# Reshaping a minibinder against a fatty-acid binding domain protein

The starting design was a 93-residue minibinder modelled against a lipocalin/cytosolic fatty-acid binding domain-containing protein from Polypedilum vanderplanki. All structures and binding changes here are computational predictions, not experimental observations.

Target: MEKFCNKQYKQISRDEFYDEYLKGLGYNYLIRKIATNLFITSKLSKINDEEFKIETSTLLSSQALTFKIGKEIENFTIEGRKVKSTFTIDDNKLIEKQIEGDKKVTIVRKFHDSELIIDLSVNGITTRLKNILIK

Starting design: MKPFYEQKFNLEFFASQAEKLVKKIKKIIEKYGADDIDFVKIEKEKKNGGKSTVKVYIRNRKDNSSAFDFLRDLNAIILDYLALSLEEEEKKQ

Modelled complex:
């Protein structure tokens, strides 16, 4: 995982299920229209032996969250949801499990040298976001 | 000490909407107080074409539910204003 730290990946495309995923999160038409026009840049950093930081940004906003692997924490997502997040690592994958009431969201960030593939899942719907290394 | 959570907004609205948004954000900040929020800053700047930039900075070292309730309320009002701005753009020919 460390070899993918401090690199910026910019989202370049989404598959046909992205809007359905946003509906699954509970968003109305106007919010989904805003979201479909905002592309996300992601960066992972290792802070110390126990902590990582995930930074995400769009044209309108940015956020950073510090976390420990395997420890559930309060989180507020870039799309505006208050959730409890637990992060795990499986080889080159950073897996985030989110709980928002009865709703369970899984985010799999699969890091490669020149790209980042993100799979987002809710209610049996999976959408794939493709990102490329820019720095 | 490093913050547990940081968020920044960099928004652009027509000047009257920006002024109303800043007032509403200030009311939200007053609701939650300093015990729930380590740092919040609002900046408003005039831009060309009758628009203003609104920047909001939040940092928090506390992992408490009230800090995230603040973020929820703040984001809800920001999204309302973004939706209003999008509606205005769609009405223009």

The binder's first strand paired with the target's Leu60–Thr66 stretch through backbone hydrogen bonds. Its second helix ran from target Lys82 and Phe76 to a target helix carrying Leu30, Ile31 and Lys33. Every swap below was in the binder, and each mutant was compared with the reference, the best design up to that point.

## Leu11Val + Ala83Arg + Leu86Phe + Glu90Lys

This mutant ranked far worse, and the model could not place it reliably. The original residues had touched target Leu60, Leu30 and Lys33. Lys90 would replace a salt bridge to target Lys33 with a like charge, a plausible liability, though no swap can be singled out.

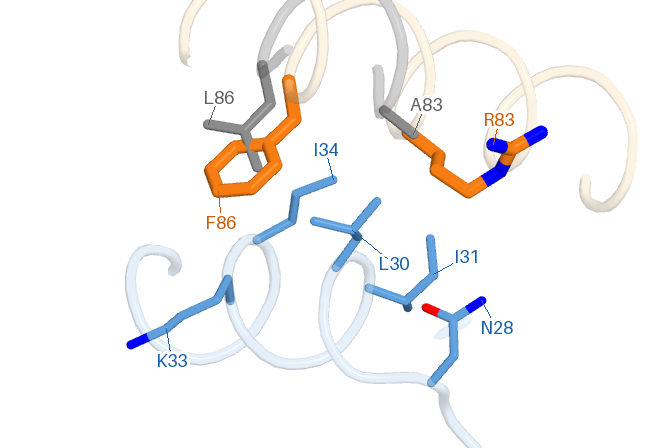
Leu86Phe and Ala83Arg near target Leu30, Ile31 and Lys33, with old side chains gray, new ones orange and target residues blue. Only one of the repeated predictions is pictured each time, with dashes for its possible hydrogen bonds; the text counts only contacts that most of the models share.

## Glu90Phe

Glu90Phe was predicted to impair binding. The salt bridge to target Lys33 gave way to a glancing contact, and binder Phe4 lost its backbone bond to target Thr66. A neutral ring apparently could not replace the charge pair.

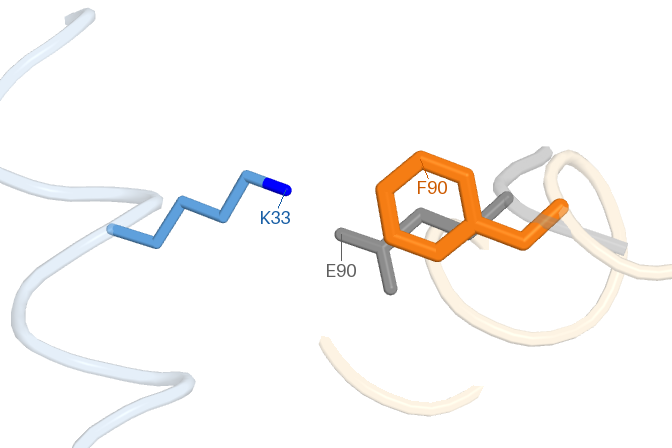
Glu90Phe beside target Lys33.

## Tyr5Phe

Tyr5Phe ranked better and became the reference. Tyrosine had hydrogen-bonded to target Gln63 and the backbone of target Phe76. Phenylalanine gave up those bonds but still lay against both residues and also met target Leu65, while binder Gln7 gained a hydrogen bond to target Gln63. This partly buried spot may suit a purely nonpolar ring.

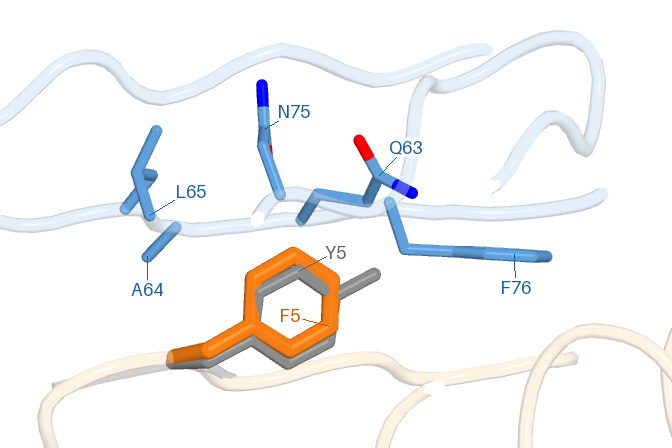
Tyr5Phe among target Gln63, Leu65 and Phe76.

## Gln7Ile

Gln7Ile was far inferior by the score and yielded no trustworthy complex. Glutamine had both touched and hydrogen-bonded to target Gln63. Isoleucine's branched, nonpolar side chain cannot make that bond, which may explain part of the drop.

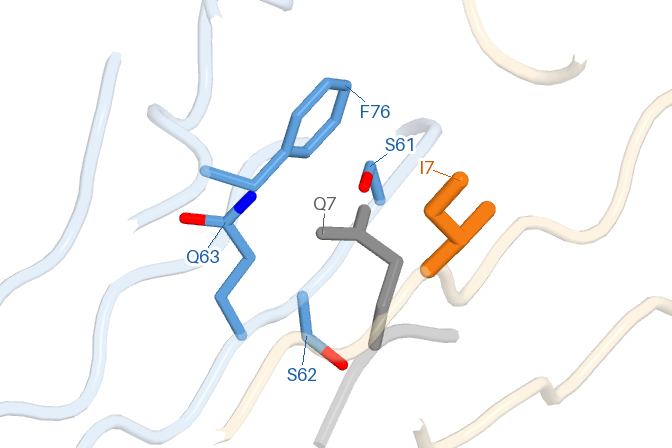
Gln7Ile, laid onto the earlier design's pose, near target Ser61, Gln63 and Phe76.

## Phe68Tyr

Phe68Tyr ranked worse. The ring stayed against target Glu74, Asn75, Phe76 and Lys82 and added a hydrogen bond to the Glu74 backbone. However, binder Phe5 left target Leu65, Gln7 lost its bond to target Gln63, and Ser65 lost its backbone bond to target Lys82. Accommodating the hydroxyl may have shifted the binder.

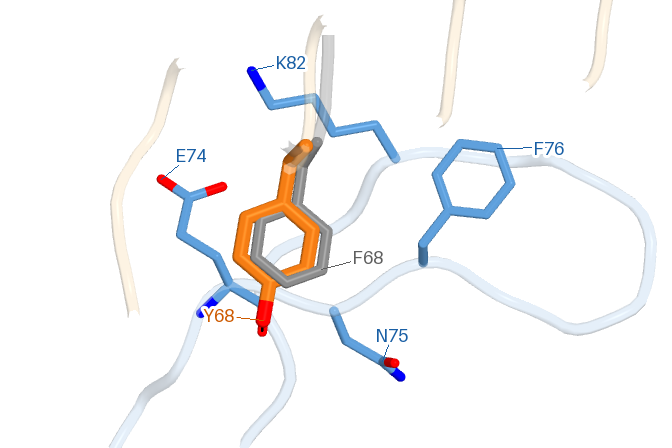
Phe68Tyr with target Glu74, Asn75, Phe76 and Lys82.

## Leu79Ile + Glu87Lys

This pair left the ranking essentially unchanged and was not kept. Ile79 rested on target Ile31 as leucine had. Position 87 only grazed target Leu30 with either charge, suggesting that it mattered little.

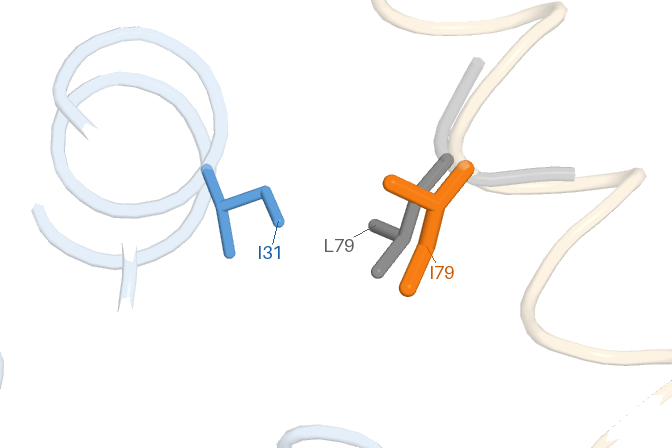
Leu79Ile beside target Ile31.

## Leu71Ile + Leu79Met

Together these swaps were predicted to improve binding, and both were carried forward. Ile71 kept leucine's contact with target Phe76, whereas Met79 drew back from target Ile31. Binder Arg72 newly leaned on target Phe76 and Lys82, as Asp69 stopped packing against the latter. The benefit may have come from the helix resettling.

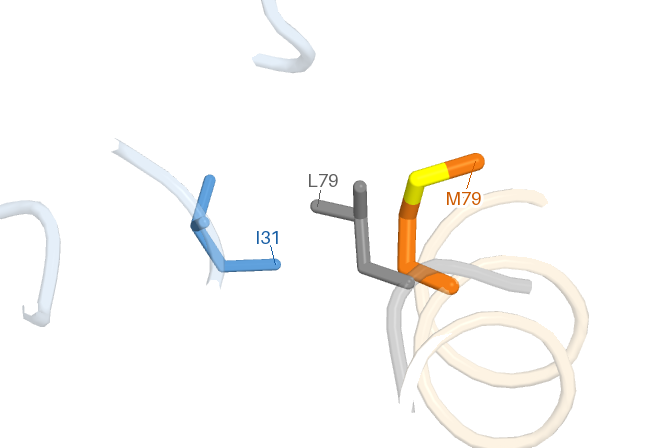
Leu79Met near target Ile31.

## Phe4Lys + Phe9Tyr + Asn64Thr + Asn75His

This mutant was superior by the score and became the reference. Lys4 kept the backbone bond to target Thr66 but shed phenylalanine's packing against target Leu65, Thr66 and Ile73. Tyr9 stayed on target Ser61, and position 64 remained marginal to target Glu74. His75 retained target Phe76 and also reached Gly80, while binder Ala83 left target Leu30. The histidine ring may fill its space better, but the gain belongs to the set.

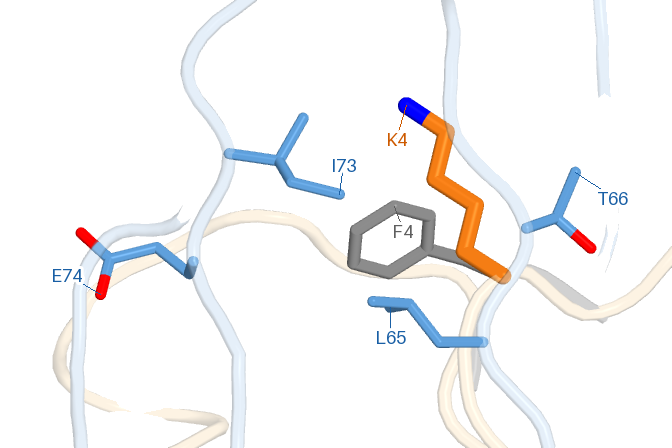
Phe4Lys near target Leu65, Thr66 and Ile73.

## Ile71Phe + Glu90Asp

The pair ranked worse. Phe71 still met target Phe76, but Asp90 no longer bridged to target Lys33, probably because aspartate is shorter. Elsewhere contacts were traded, with binder Met79 regaining target Ile31 and Leu82 losing target Ile34. The missing bridge echoed Glu90Phe, although the bulkier residue at 71 could also have contributed.

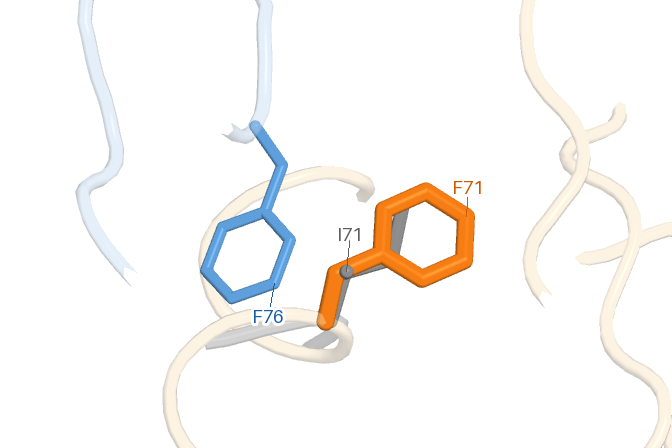
Ile71Phe against target Phe76.

## Lys2Leu + Gln7Tyr + Phe68Trp + Leu82Phe

These swaps were predicted to impair binding severely. Leu2 let go of target Ile47, and Trp68 lost target Lys82, as did binder Ser65. Tyr7 preserved glutamine's contacts and added a bond to the target Phe76 backbone, though binder Phe5 left target Gln63. Phe82 stayed on target Ile34 and Leu60. Crowding by tryptophan near target Lys82 is one possible cause.

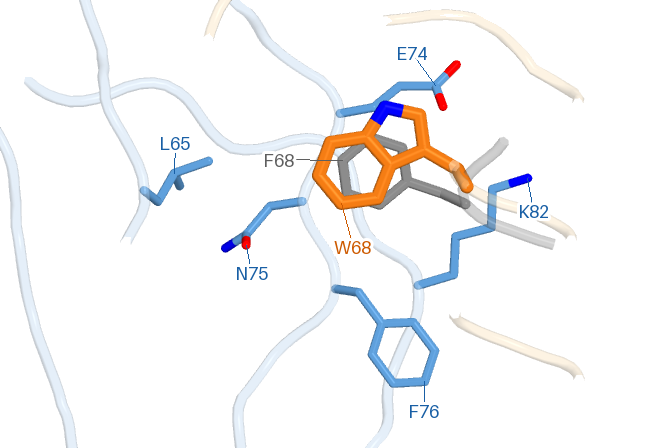
Phe68Trp with target Glu74, Asn75, Phe76 and Lys82.

## Gln93Asn

Gln93Asn ranked about level with the reference and was not adopted. Neither version of this terminal residue engaged the target steadily. Binder Ala83 regained target Leu30 without evident benefit.

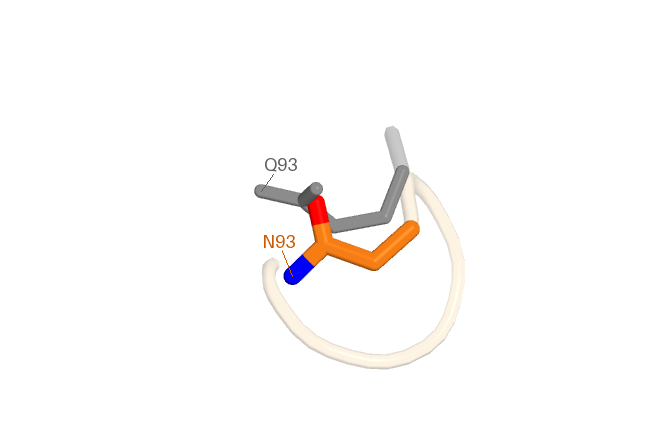
Gln93Asn, with no target residue close enough to be drawn.

## Val40Phe + Ser65Ala

This combination was inferior by the score. Position 40 made no lasting target contact before or after. Ala65 kept the backbone bond to target Lys82 but lacked serine's hydroxyl and the bond it made. That loss is the most direct explanation, though Phe40 could have altered the binder's own packing, and more distant contacts shifted too.

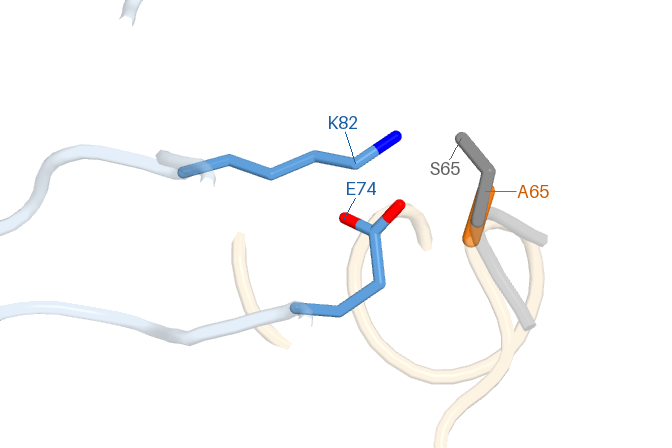
Ser65Ala near target Glu74 and Lys82.

## Asn48Pro + Asp63Pro

The prolines made no appreciable difference to the ranking and were set aside. Position 48 stayed off the interface, and 63 only brushed target Glu74. Binder Lys2, Pro3 and Leu82 lost their holds on target Ile47, Thr66 and Ile34 respectively, while Ala83 regained target Leu30, so those peripheral contacts seemed negotiable.

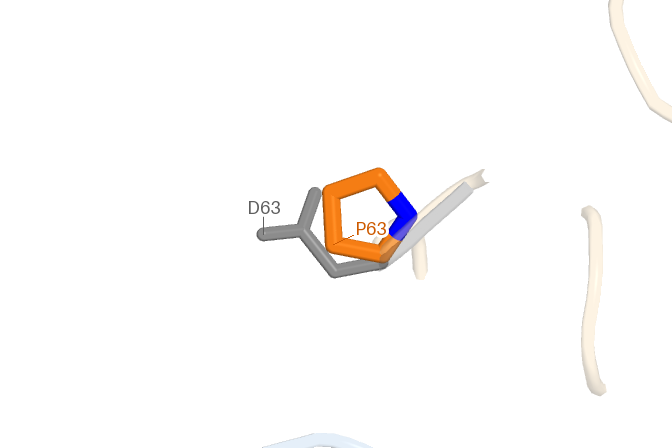
Asp63Pro, with no target residue near enough to appear.

## Tyr9Phe

Restoring the original phenylalanine ranked far worse. Either ring lay on target Ser61, so the local contact did not explain the drop. Binder Gln7 switched its hydrogen bond from target Gln63 to Ser61, and binder Ser65 lost its bonds to target Lys82. In this background, tyrosine's hydroxyl apparently helped maintain the overall pose.

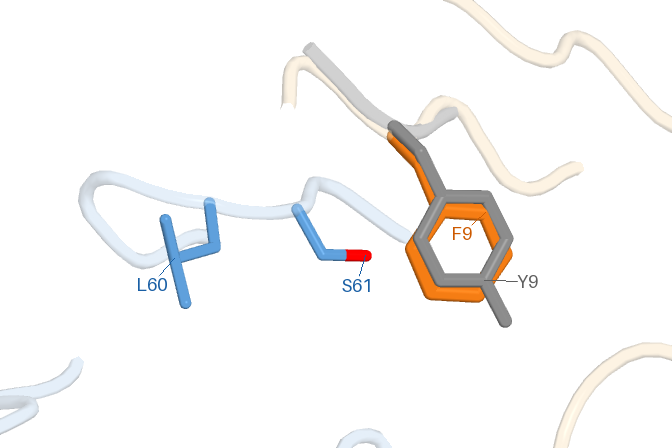
Tyr9Phe beside target Leu60 and Ser61.

## Glu6Trp + Lys8Trp + Asn10Tyr + Ser65Tyr

This set was predicted to impair binding greatly, and no dependable pose emerged. Binder positions 6, 8 and 10 had paired through their backbones with target Ala64, Ser62 and Leu60, and Ser65 had bonded to target Lys82. Backbone bonds need no particular side chain, but so many large rings may have obstructed the approach or disturbed the fold.

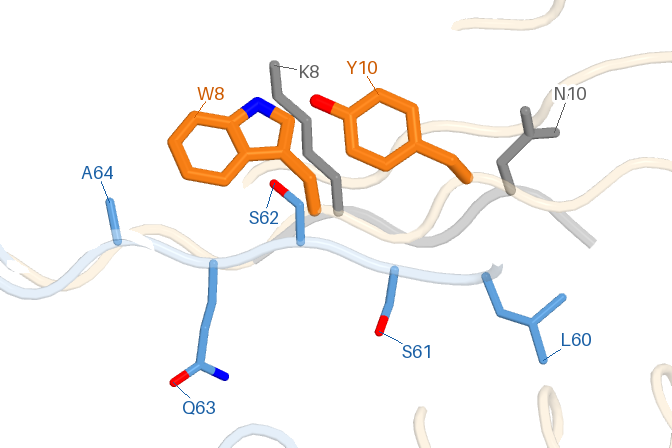
Lys8Trp and Asn10Tyr along target Leu60 to Ala64.

## Phe68Gln + Ile71Val

The mutant ranked worse. Gln68 still touched target Glu74, Asn75 and Lys82 but no longer Phe76, which Val71 continued to meet. Binder Met79 gained target Ile31 and Ile34 as Leu82 left Ile34. Losing a ring and shortening its neighbor plausibly weakened the nonpolar cover over target Phe76.

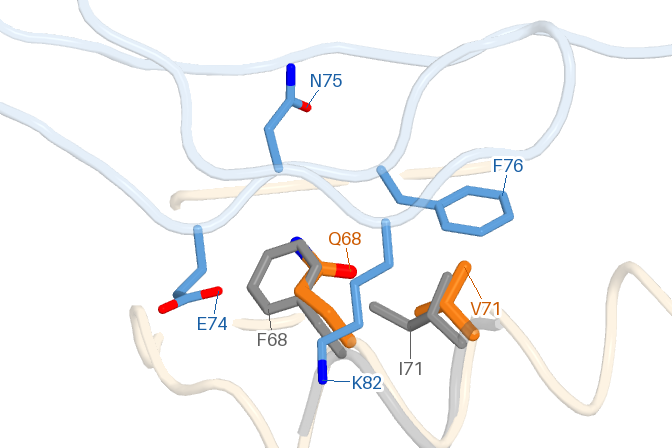
Phe68Gln and Ile71Val near target Phe76 and Lys82.

## The final design

The best design carried Phe4Lys + Tyr5Phe + Phe9Tyr + Asn64Thr + Leu71Ile + Asn75His + Leu79Met. It ranked far better than the start, with a confidently predicted interface.

Final design: MKPKFEQKYNLEFFASQAEKLVKKIKKIIEKYGADDIDFVKIEKEKKNGGKSTVKVYIRNRKDTSSAFDFIRDLHAIIMDYLALSLEEEEKKQ

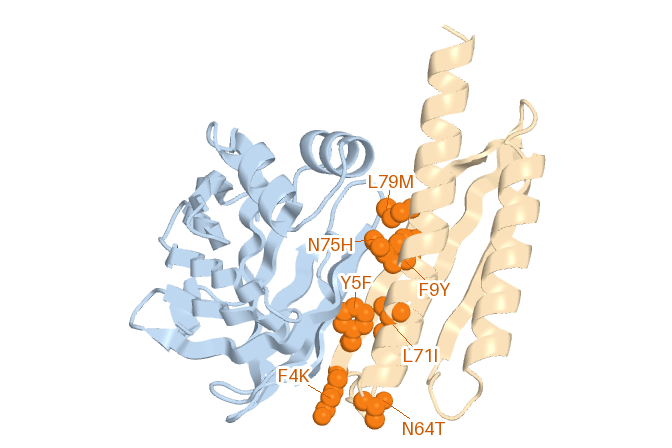
The whole final complex, with the target pale blue, the binder pale orange and side chains that differ from the start as orange spheres.

## What this target wants

The predictions favor a binder strand paired with target Leu60–Thr66 through positions 4, 6, 8 and 10, without a row of bulky rings along it. They prefer phenylalanine at 5, a hydrogen-bonding side chain such as glutamine at 7 and, in the final background, tyrosine at 9.

Target Phe76 is the hub, surrounded by binder Phe5, Gln7, Phe68, Ile71, Arg72 and His75. Phenylalanine appears best at 68: even an added hydroxyl ranked worse, as did mutants containing tryptophan or glutamine there. Binder Leu11, Leu82 and Leu86 supply nonpolar contact with target Leu60 and Ile34.

Finally, the predictions favor partners for two target lysines: binder Ser65 and Asp69 for Lys82, and the long, acidic Glu90 for Lys33. Swaps that break these links are best avoided, even when they add a contact somewhere else.